User: The target is a thioesterase domain-containing protein from Tautonia.

Target sequence: MERPEAPTPPTPGVPADVSDGGFWELLGMVPLPPARPGGPGRVSLRVGEQHLRSLGLMHGGVAAAMLDSFMGRAAFTGSPAGHHLVTVQLNVHFIRPARVGDTLIADGEIQHNGRRSAVVRSELRTDRGALIATGSGTFMHLPTGDGSVGPDRSGGGGSR

Starting binder sequence: HRYTEEEGEADAAEVMSYMSAEARHAARAMGDPENLEISISHRVHDDGTVTVNLVIRRRPLPQ

Computed backbone of the complex, before any changes:
């Protein structure tokens, strides 16, 4: 019996960020360079049949994943070494459905990226400019493993 | 194309499932899950747009 290190396939709707490369590959999300110097990296996706629910409309979960992935990637640029990012607030606002053949781009701006938290706003648009959805998120930068303030039982993630 | 009410509710349900997974990840990373308040809510608006929101915060400290 081999012991594959590959993760079990993610449950639909389970959030992922750039650090979960399997989810990005499953959905077909591709990083793009910033739209302007110094800006956050973007996320793109070409809508295909695999993204659709009934009536030829893209699943809302795909839009949410794109927005969350963009915002998490943007927020992660402010994470100190040995830290990871946790979403603690996420808002998604759907404006118009996407369809097969659309190329979608998630972009936006970091509103705050401090020592402990980041706030990011995003938009999901077709490459022709049509607004599909908007999002906002608040993220925390947490130490990997043990972020607690020196208790001997440390909140260490491995024991939880 | 405008969202029908049924389409809006379906998309909201998918996003709420996504946000539930985010909440589980956050609870594990933050520790002490009994002291976290988790709220997921949605609204389908009169113009056919849909909002879904997740908030995770620590419970207020005792006095």
């Amino acid at each position: 019996m081999e012991r594959p290190e590959a993760p079990t396939p993610p449950t639909p709707g389970v959030p992922a960020d750039v650090s979960d490369g399997g989810f990005w590959e499953l959905l077909g999300m591709v990083p793009l360079p910033p739209a302007r110097p110094g800006g956050p990296g973007r996320v793109s996706l070409r809508v295909g049949e695999q993204h659709l629910r009934s009536l030829g409309l893209m699943h809302g979960g795909v839009a949410a994943a794109m927005l969350d992935s963009f915002m998490g990637r943007a927020a992660f640029t402010g994470s100190p070494a040995g830290h990871h990012l946790v979403t603690v607030q996420l808002n998604v606002h759907f404006i118009r459905p996407a369809r097969v053949g659309d190329t979608l781009i998630a972009d936006g701006e970091i509103q705050h990226n401090g020592r402990r938290s980041a706030v990011v706003r995003s938009e999901l648009r077709t490459d022709r400019g049509a607004l599909i959805a908007t999002g906002s998120g608040t993220f925390m930068h947490l130490p990997t493993g043990d972020g607690s303030v020196g208790p001997d039982r440390s909140g260490g993630g491995g024991s939880r | 194309h405008r969202y029908t009410e049924e389409e809006g509710e379906a998309d909201a349900a998918e996003v709420m499932s996504y946000m539930s997974a985010e909440a589980r990840h956050a609870a594990r990373a933050m520790g002490d899950p009994e002291n976290l308040e988790i709220s997921i809510s949605h609204r389908v608006h009169d113009d056919g747009t849909v909002t879904v929101n997740l908030v995770i915060r620590r419970r207020p400290l005792p006095q």

Reply: Every structure and binding effect discussed here is computed rather than measured.

User: Does E22I+P60R make the binder stick better to the target?

Reply: Yes, it improves predicted binding. On the binder's helix, Glu22 hydrogen-bonds to target Thr87 but sits near the similarly charged target Asp68. Ile22 rests against Thr87 without that charge, which plausibly relieves repulsion. Binder position 60 has no stable target contact as proline or arginine, though its contribution cannot be separated. Both mutations carry forward.

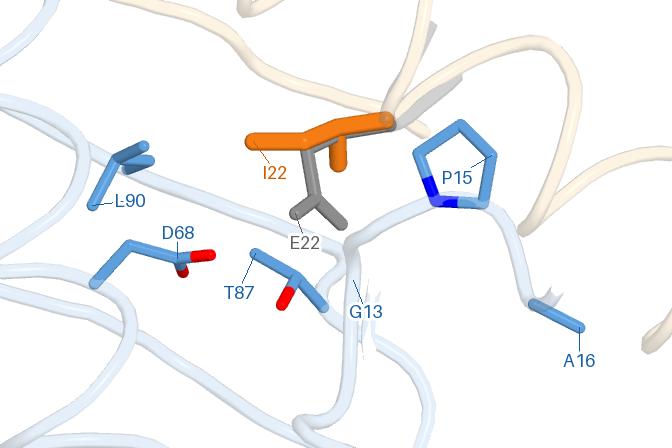
E22I beside target Asp68, Thr87 and Leu90, with the old side chain gray, the new one orange and target residues blue. Dashes in these pictures mark polar contacts in a single prediction; a bond that most other predictions lack is treated as absent in the text.

User: True or false: with D11L+P33I added, the binder no longer binds as well as the best design so far.

Reply: False; it is predicted to bind better. The binder's helical Asp11 forms a salt bridge with target Arg53 and a hydrogen bond to the backbone of target Gly60. Leu11 gives these up but touches target Gly60 and Phe94, suggesting that nonpolar packing can outweigh those polar bonds. Position 33, on the binder's first strand, makes no lasting target contact before or after. Both mutations are kept.

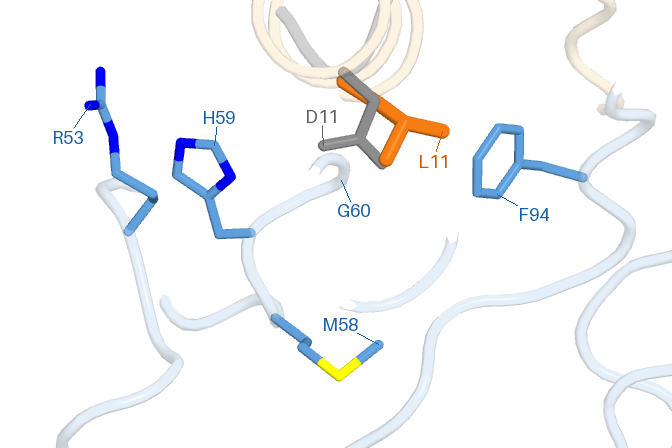
D11L with target Arg53, Gly60 and Phe94.

User: Pick the word for the Y18N+V50Y variant's binding: stronger or weaker?

Reply: Much weaker, by prediction. The binder's helical Tyr18 lies against target Pro12, Ala64, Ala65 and Asp68, and hydrogen-bonds to Asp68. The small, polar Asn18 reaches only target Gly61. On the binder's second strand, Tyr50 retains valine's backbone bond and packing with target Phe94, so lost coverage at position 18 seems the likelier cause. Neither mutation is kept.

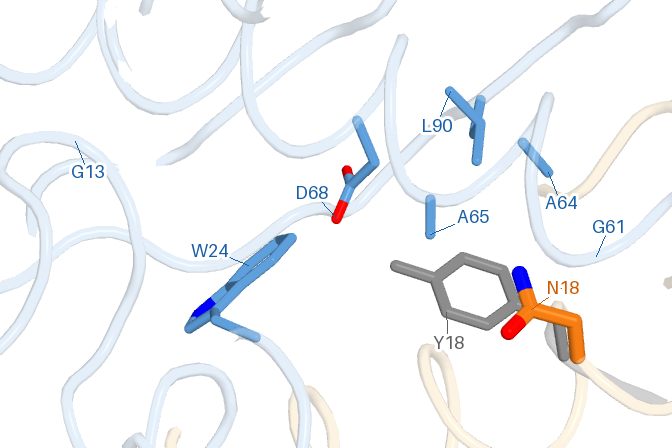
Y18N with target Gly61, Ala64, Ala65 and Asp68.

User: Does Y18L+R58W improve on the best design so far?

Reply: Yes, modelled binding improves. Binder Leu18 trades tyrosine's contacts for target Phe23, Leu27 and Gly61, a largely nonpolar patch suited to leucine. On the binder's second strand, Arg58 has no steady partner, whereas Trp58 lies against target Val86 and hydrogen-bonds to the backbone of target Thr87. The binder also repositions, and either mutation could account for the gain. Both carry forward.

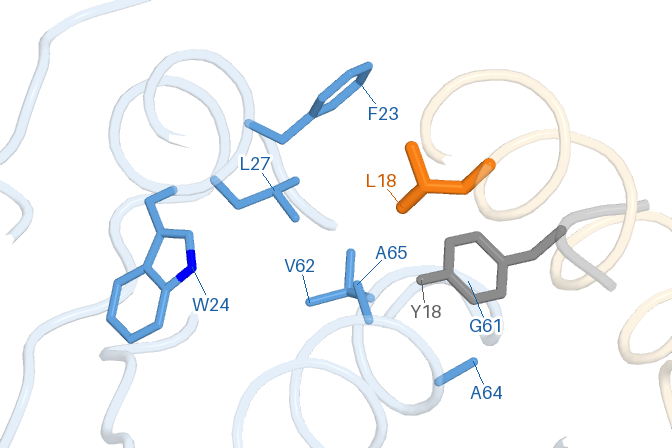
Y18L with target Phe23, Leu27 and Gly61.

User: True or false: L11S+I56F binds less well than the best design so far.

Reply: True, it is expected to bind less well. Binder Ser11 only grazes target Phe94, which Leu11 packs against. On the binder's second strand, Phe56 keeps isoleucine's backbone bond to target Val88 and adds packing with target Thr87 and Val88. Those additions may not make up for the lost hydrophobic contact at position 11. The variant is dropped.

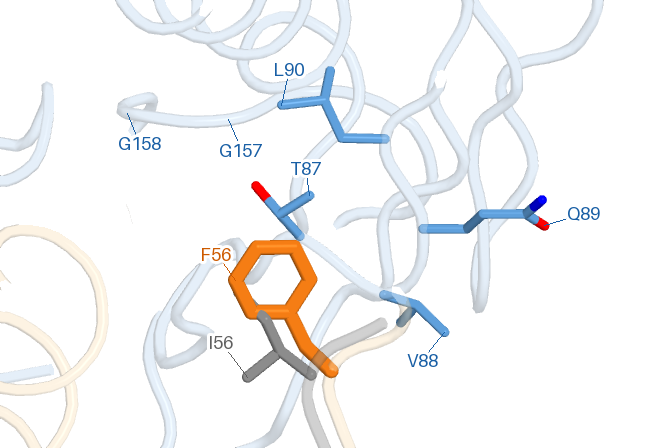
I56F with target Thr87, Val88 and Gln89.

User: Stronger or weaker with S39D+W58R?

Reply: Weaker, in the prediction. Returning binder Trp58 to arginine removes its contact with target Val86 and its bond to the backbone of target Thr87. The pose moves, and binder Leu18 leaves target Leu27 and Gly61. Position 39, on the binder's first strand, has no stable target contact either way, which points toward the loss of tryptophan as the cause. Neither mutation stays.

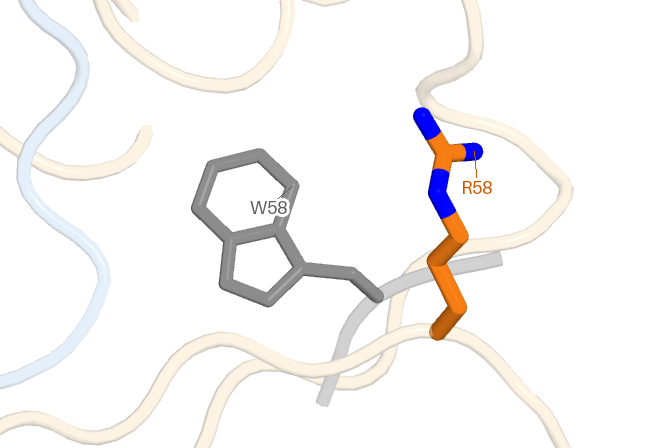
W58R, with the old binder laid onto the new pose and no target residue near enough to draw.

User: Does V15A+D32E help the binder hold the target?

Reply: No, it makes predicted binding far worse. The binder's helical Val15 touches target Ala64 and Phe94, while the shorter alanine retains only Phe94. In a binder loop, Asp32 hydrogen-bonds to the backbone of target Gly145, and the longer Glu32 loses that bond. The pose also changes. Side-chain length may matter at both positions, and both mutations are discarded.

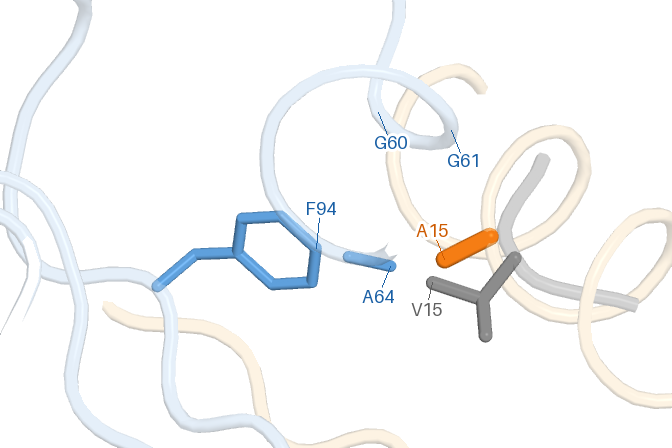
V15A with target Gly60, Ala64 and Phe94.

User: True or false: H1K+E14V falls short of the best design so far.

Reply: True, by a wide computed margin. His1, at the binder's tip, touches target Pro97. The binder's helical Glu14 fits against target Arg53, His59 and Gly60 and hydrogen-bonds to the Gly60 backbone. The variant cannot be placed reliably on the target, so its contacts are unknown. Valine's side chain cannot make that bond, which is one possible explanation. Neither mutation is kept.

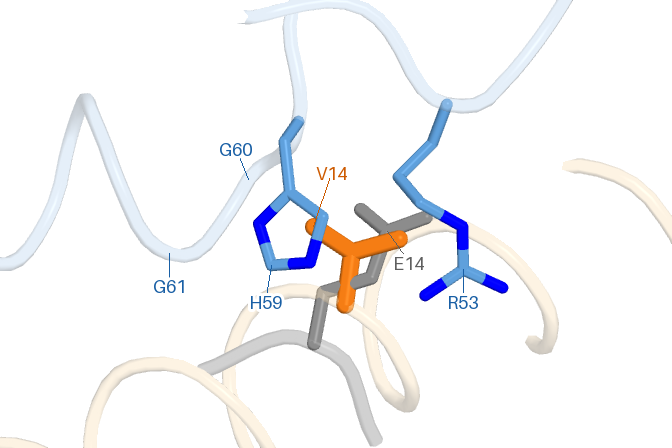
E14V laid onto the earlier design's pose, with target Arg53, His59 and Gly60.

User: Which word fits E14D+M30T: stronger or weaker?

Reply: Weaker, as modelled. Binder Asp14 preserves glutamate's contacts and adds a salt bridge to target Arg53 and a hydrogen bond to target His59, so its contacts do not explain the decline. Farther along the helix, binder Met30 reaches target His84 and Val86, but the shorter Thr30 reaches only His84. Binder Leu18 also loses target Leu27. Reduced packing may be responsible, and the variant is set aside.

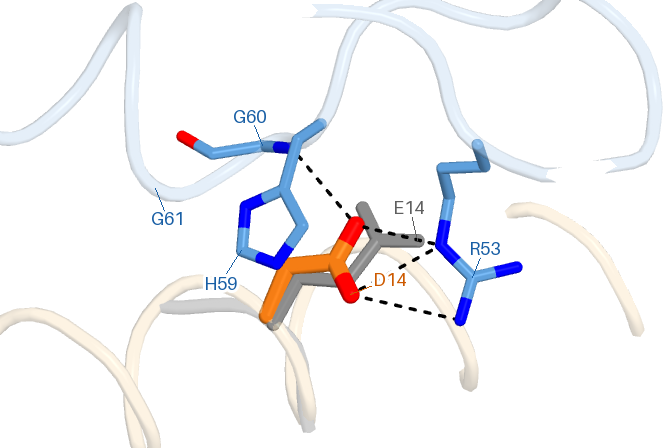
E14D with target Arg53, His59 and Gly60.

User: Does V15L+I56R make the binder stick better?

Reply: No, predicted binding is much worse. Binder Leu15 keeps valine's contact with target Ala64 but loses target Phe94. Binder Arg56 retains the backbone bond to target Val88, yet brings its positive charge against target Arg160. Repulsion, a poorer fit of the larger leucine, or both could lie behind the decline and the accompanying shift in pose. Neither carries forward.

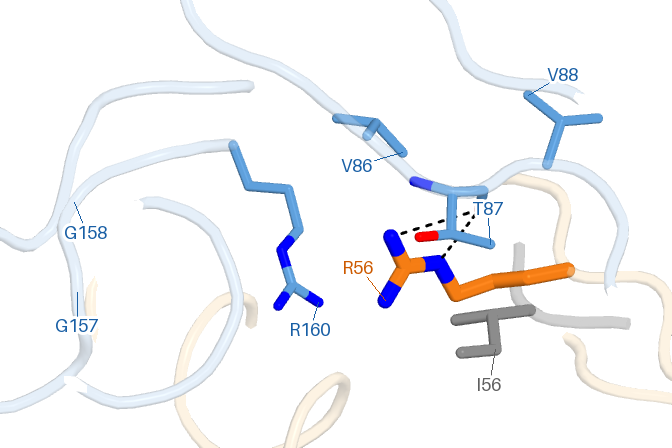
I56R with target Thr87, Val88 and Arg160.

User: True or false: E14A+I22V weakens binding relative to the best design so far.

Reply: True, and the predicted loss is large. Binder Ala14 lacks glutamate's bond to target Gly60 and its contact with target Arg53, and merely brushes target His59, Gly60 and Gly61. Binder Ile22 meets target Phe23 in the best design so far, whereas Val22 only skims target Asp68. Both side chains probably become too short to reach their partners well. The variant is dropped.

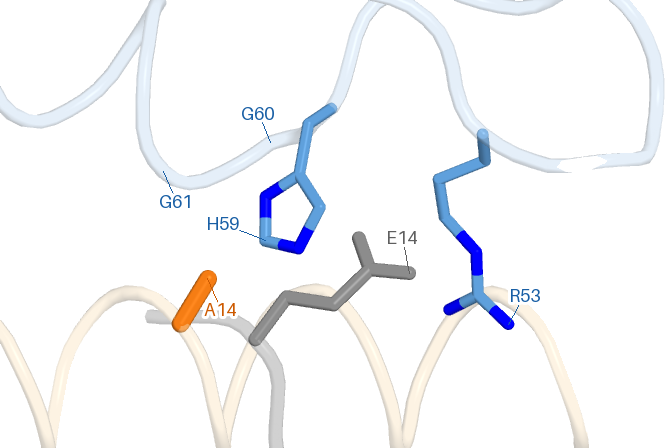
E14A with target Arg53, His59, Gly60 and Gly61.

User: Is binding stronger or weaker with I56N+R57Y?

Reply: Far weaker, by computation. Binder Asn56 keeps the backbone bond to target Val88, and its strand neighbour at position 57 has no lasting target contact as arginine or tyrosine. The local contacts therefore do not explain the result. Elsewhere the pose shifts, separating binder Leu18 from target Leu27, and binder Ala21 and His25 from target Phe23. Neither mutation stays.

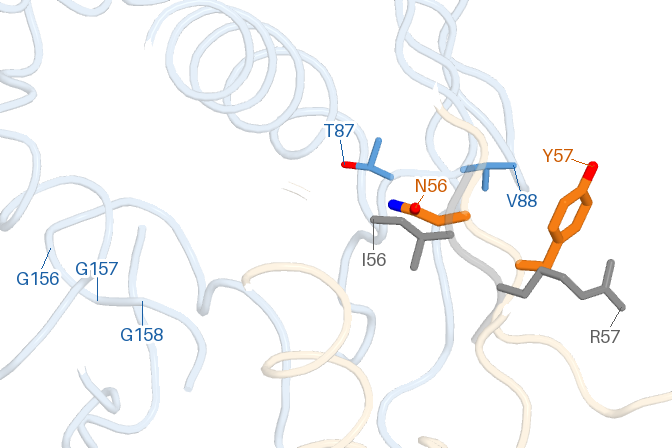
I56N+R57Y with target Thr87, Val88 and Gly157.

User: Does Y3M+W58Y improve binding?

Reply: No, it is expected to make binding worse. In the binder's opening loop, Tyr3 touches target Phe94, Arg96 and Pro97, while Met3 touches Phe94 and Ile95. Binder Tyr58 preserves tryptophan's interactions with target Val86 and Thr87 and adds Val88. Losing the ring at position 3 may be the cost, although binder Ala21 also parts from target Phe23. Both mutations are discarded.

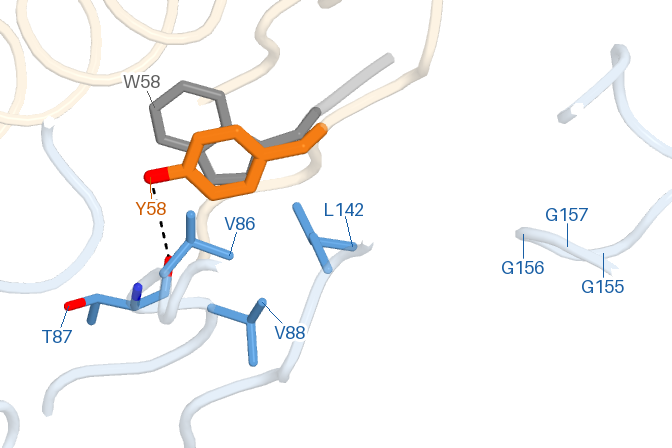
W58Y with target Val86, Thr87 and Val88.

User: True or false: with E14R+I56M, the binder no longer matches the best design so far.

Reply: True, its modelled binding is far poorer. Binder Arg14 still touches target Arg53 and His59, but loses glutamate's bond to target Gly60 and places a positive charge beside Arg53. Binder Met56 keeps the backbone bond to target Val88 and adds packing there and at target Thr87. The charge reversal is the more plausible culprit. Neither mutation is kept.

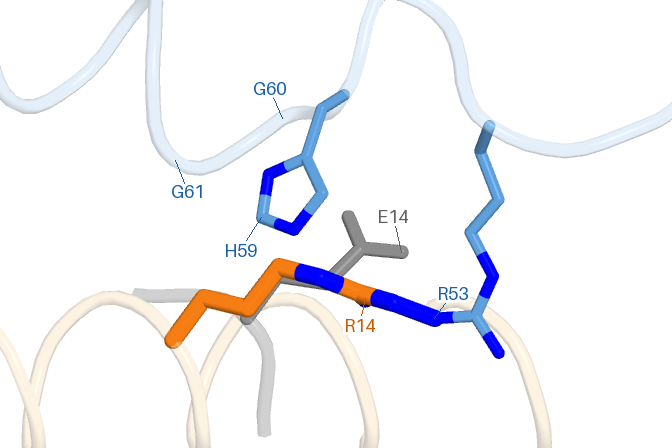
E14R with target Arg53, His59 and Gly60.

User: Pick the word for A21Y+V52F: stronger or weaker?

Reply: Much weaker, the prediction says. The binder's helical Ala21 sits against target Phe23, while Tyr21 finds no stable partner. On the binder's second strand, Phe52 keeps valine's backbone bond to target Val92 and gains a hydrogen bond to target Asn91, but loses target Phe94. The binder shifts, suggesting that one or both rings fit poorly where small side chains sit. The variant is set aside.

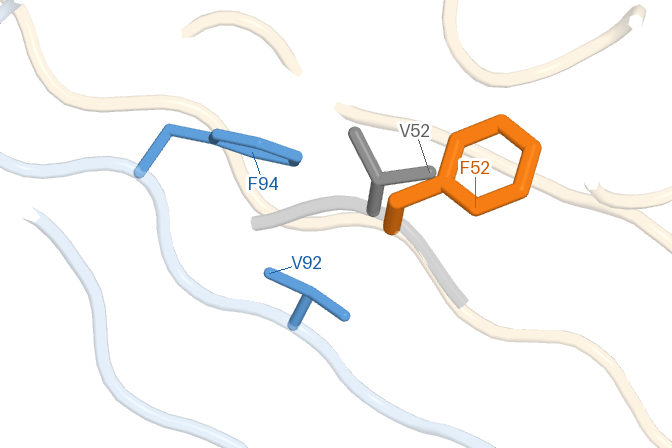
V52F with target Val92 and Phe94.

User: Does I56N+R60T give a better hold on the target?

Reply: No, predicted binding worsens. Binder Asn56 retains the backbone bond to target Val88, adds packing there, and hydrogen-bonds to the backbone of target Thr87. Binder Arg60 bonds to the backbone of target Pro143 in the best design so far, and Thr60 loses this link. The pose also moves, costing the helix contacts with target Phe23 and Leu27. These losses may outweigh the gains, and neither mutation stays.

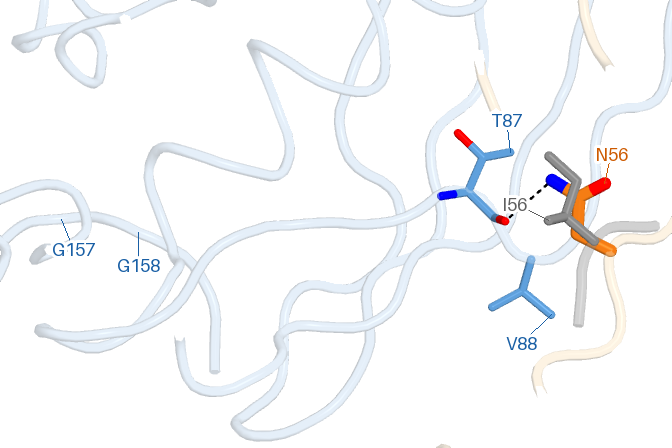
I56N with target Thr87, Val88, Gly157 and Gly158.

User: Which design is best overall?

Reply: The one combining D11L+Y18L+E22I+P33I+R58W+P60R. It is predicted to bind far better than the starting design, with a confidently modelled interface.

Its sequence: HRYTEEEGEALAAEVMSLMSAIARHAARAMGDIENLEISISHRVHDDGTVTVNLVIRWRRLPQ

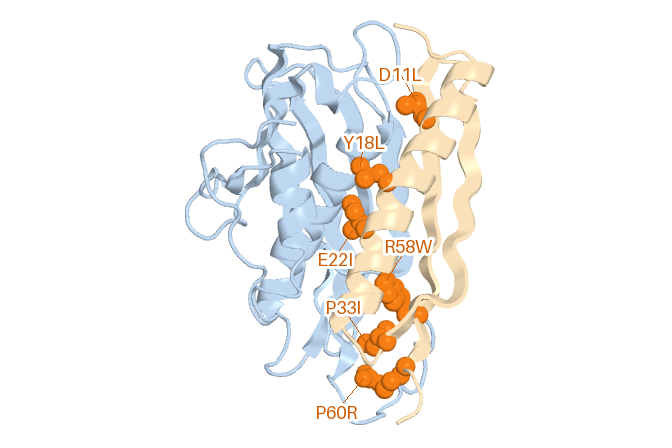
The whole final complex, with the target pale blue, the binder pale orange and side chains that differ from the start as orange spheres.

User: What does this target want from a binder?

Reply: The predictions favor a binder strand that pairs with the target's strand, with a helix packed alongside. Binder positions 50, 52, 54 and 56 make backbone bonds to target Phe94, Val92, Leu90 and Val88, respectively. Because the mutations come in pairs, individual side-chain preferences are inferences.

On the helix, the predictions favor aliphatic residues: Leu11 and Val15 against target Phe94, Leu18 and Ile22 against target Phe23, and a long Met30 reaching target Val86. Position 21 appears best kept small, and position 14 acidic, as a glutamate beside target Arg53 that bonds to the Gly60 backbone. At the ends of the interface, they favor aromatic binder residues, Tyr3 by target Pro97 and Trp58 by target Val86, with binder Asp32 and Arg60 bonding to the target's backbone.

They disfavor like charges near target Asp68, Arg53 or Arg160, small replacements at binder positions 11, 14, 15, 18 and 22, and extra bulk at 15, 21 or 52. Every variant replacing binder Ile56 also fares worse, even when it gains local contacts, so a new contact is best judged alongside what the rest of the interface loses.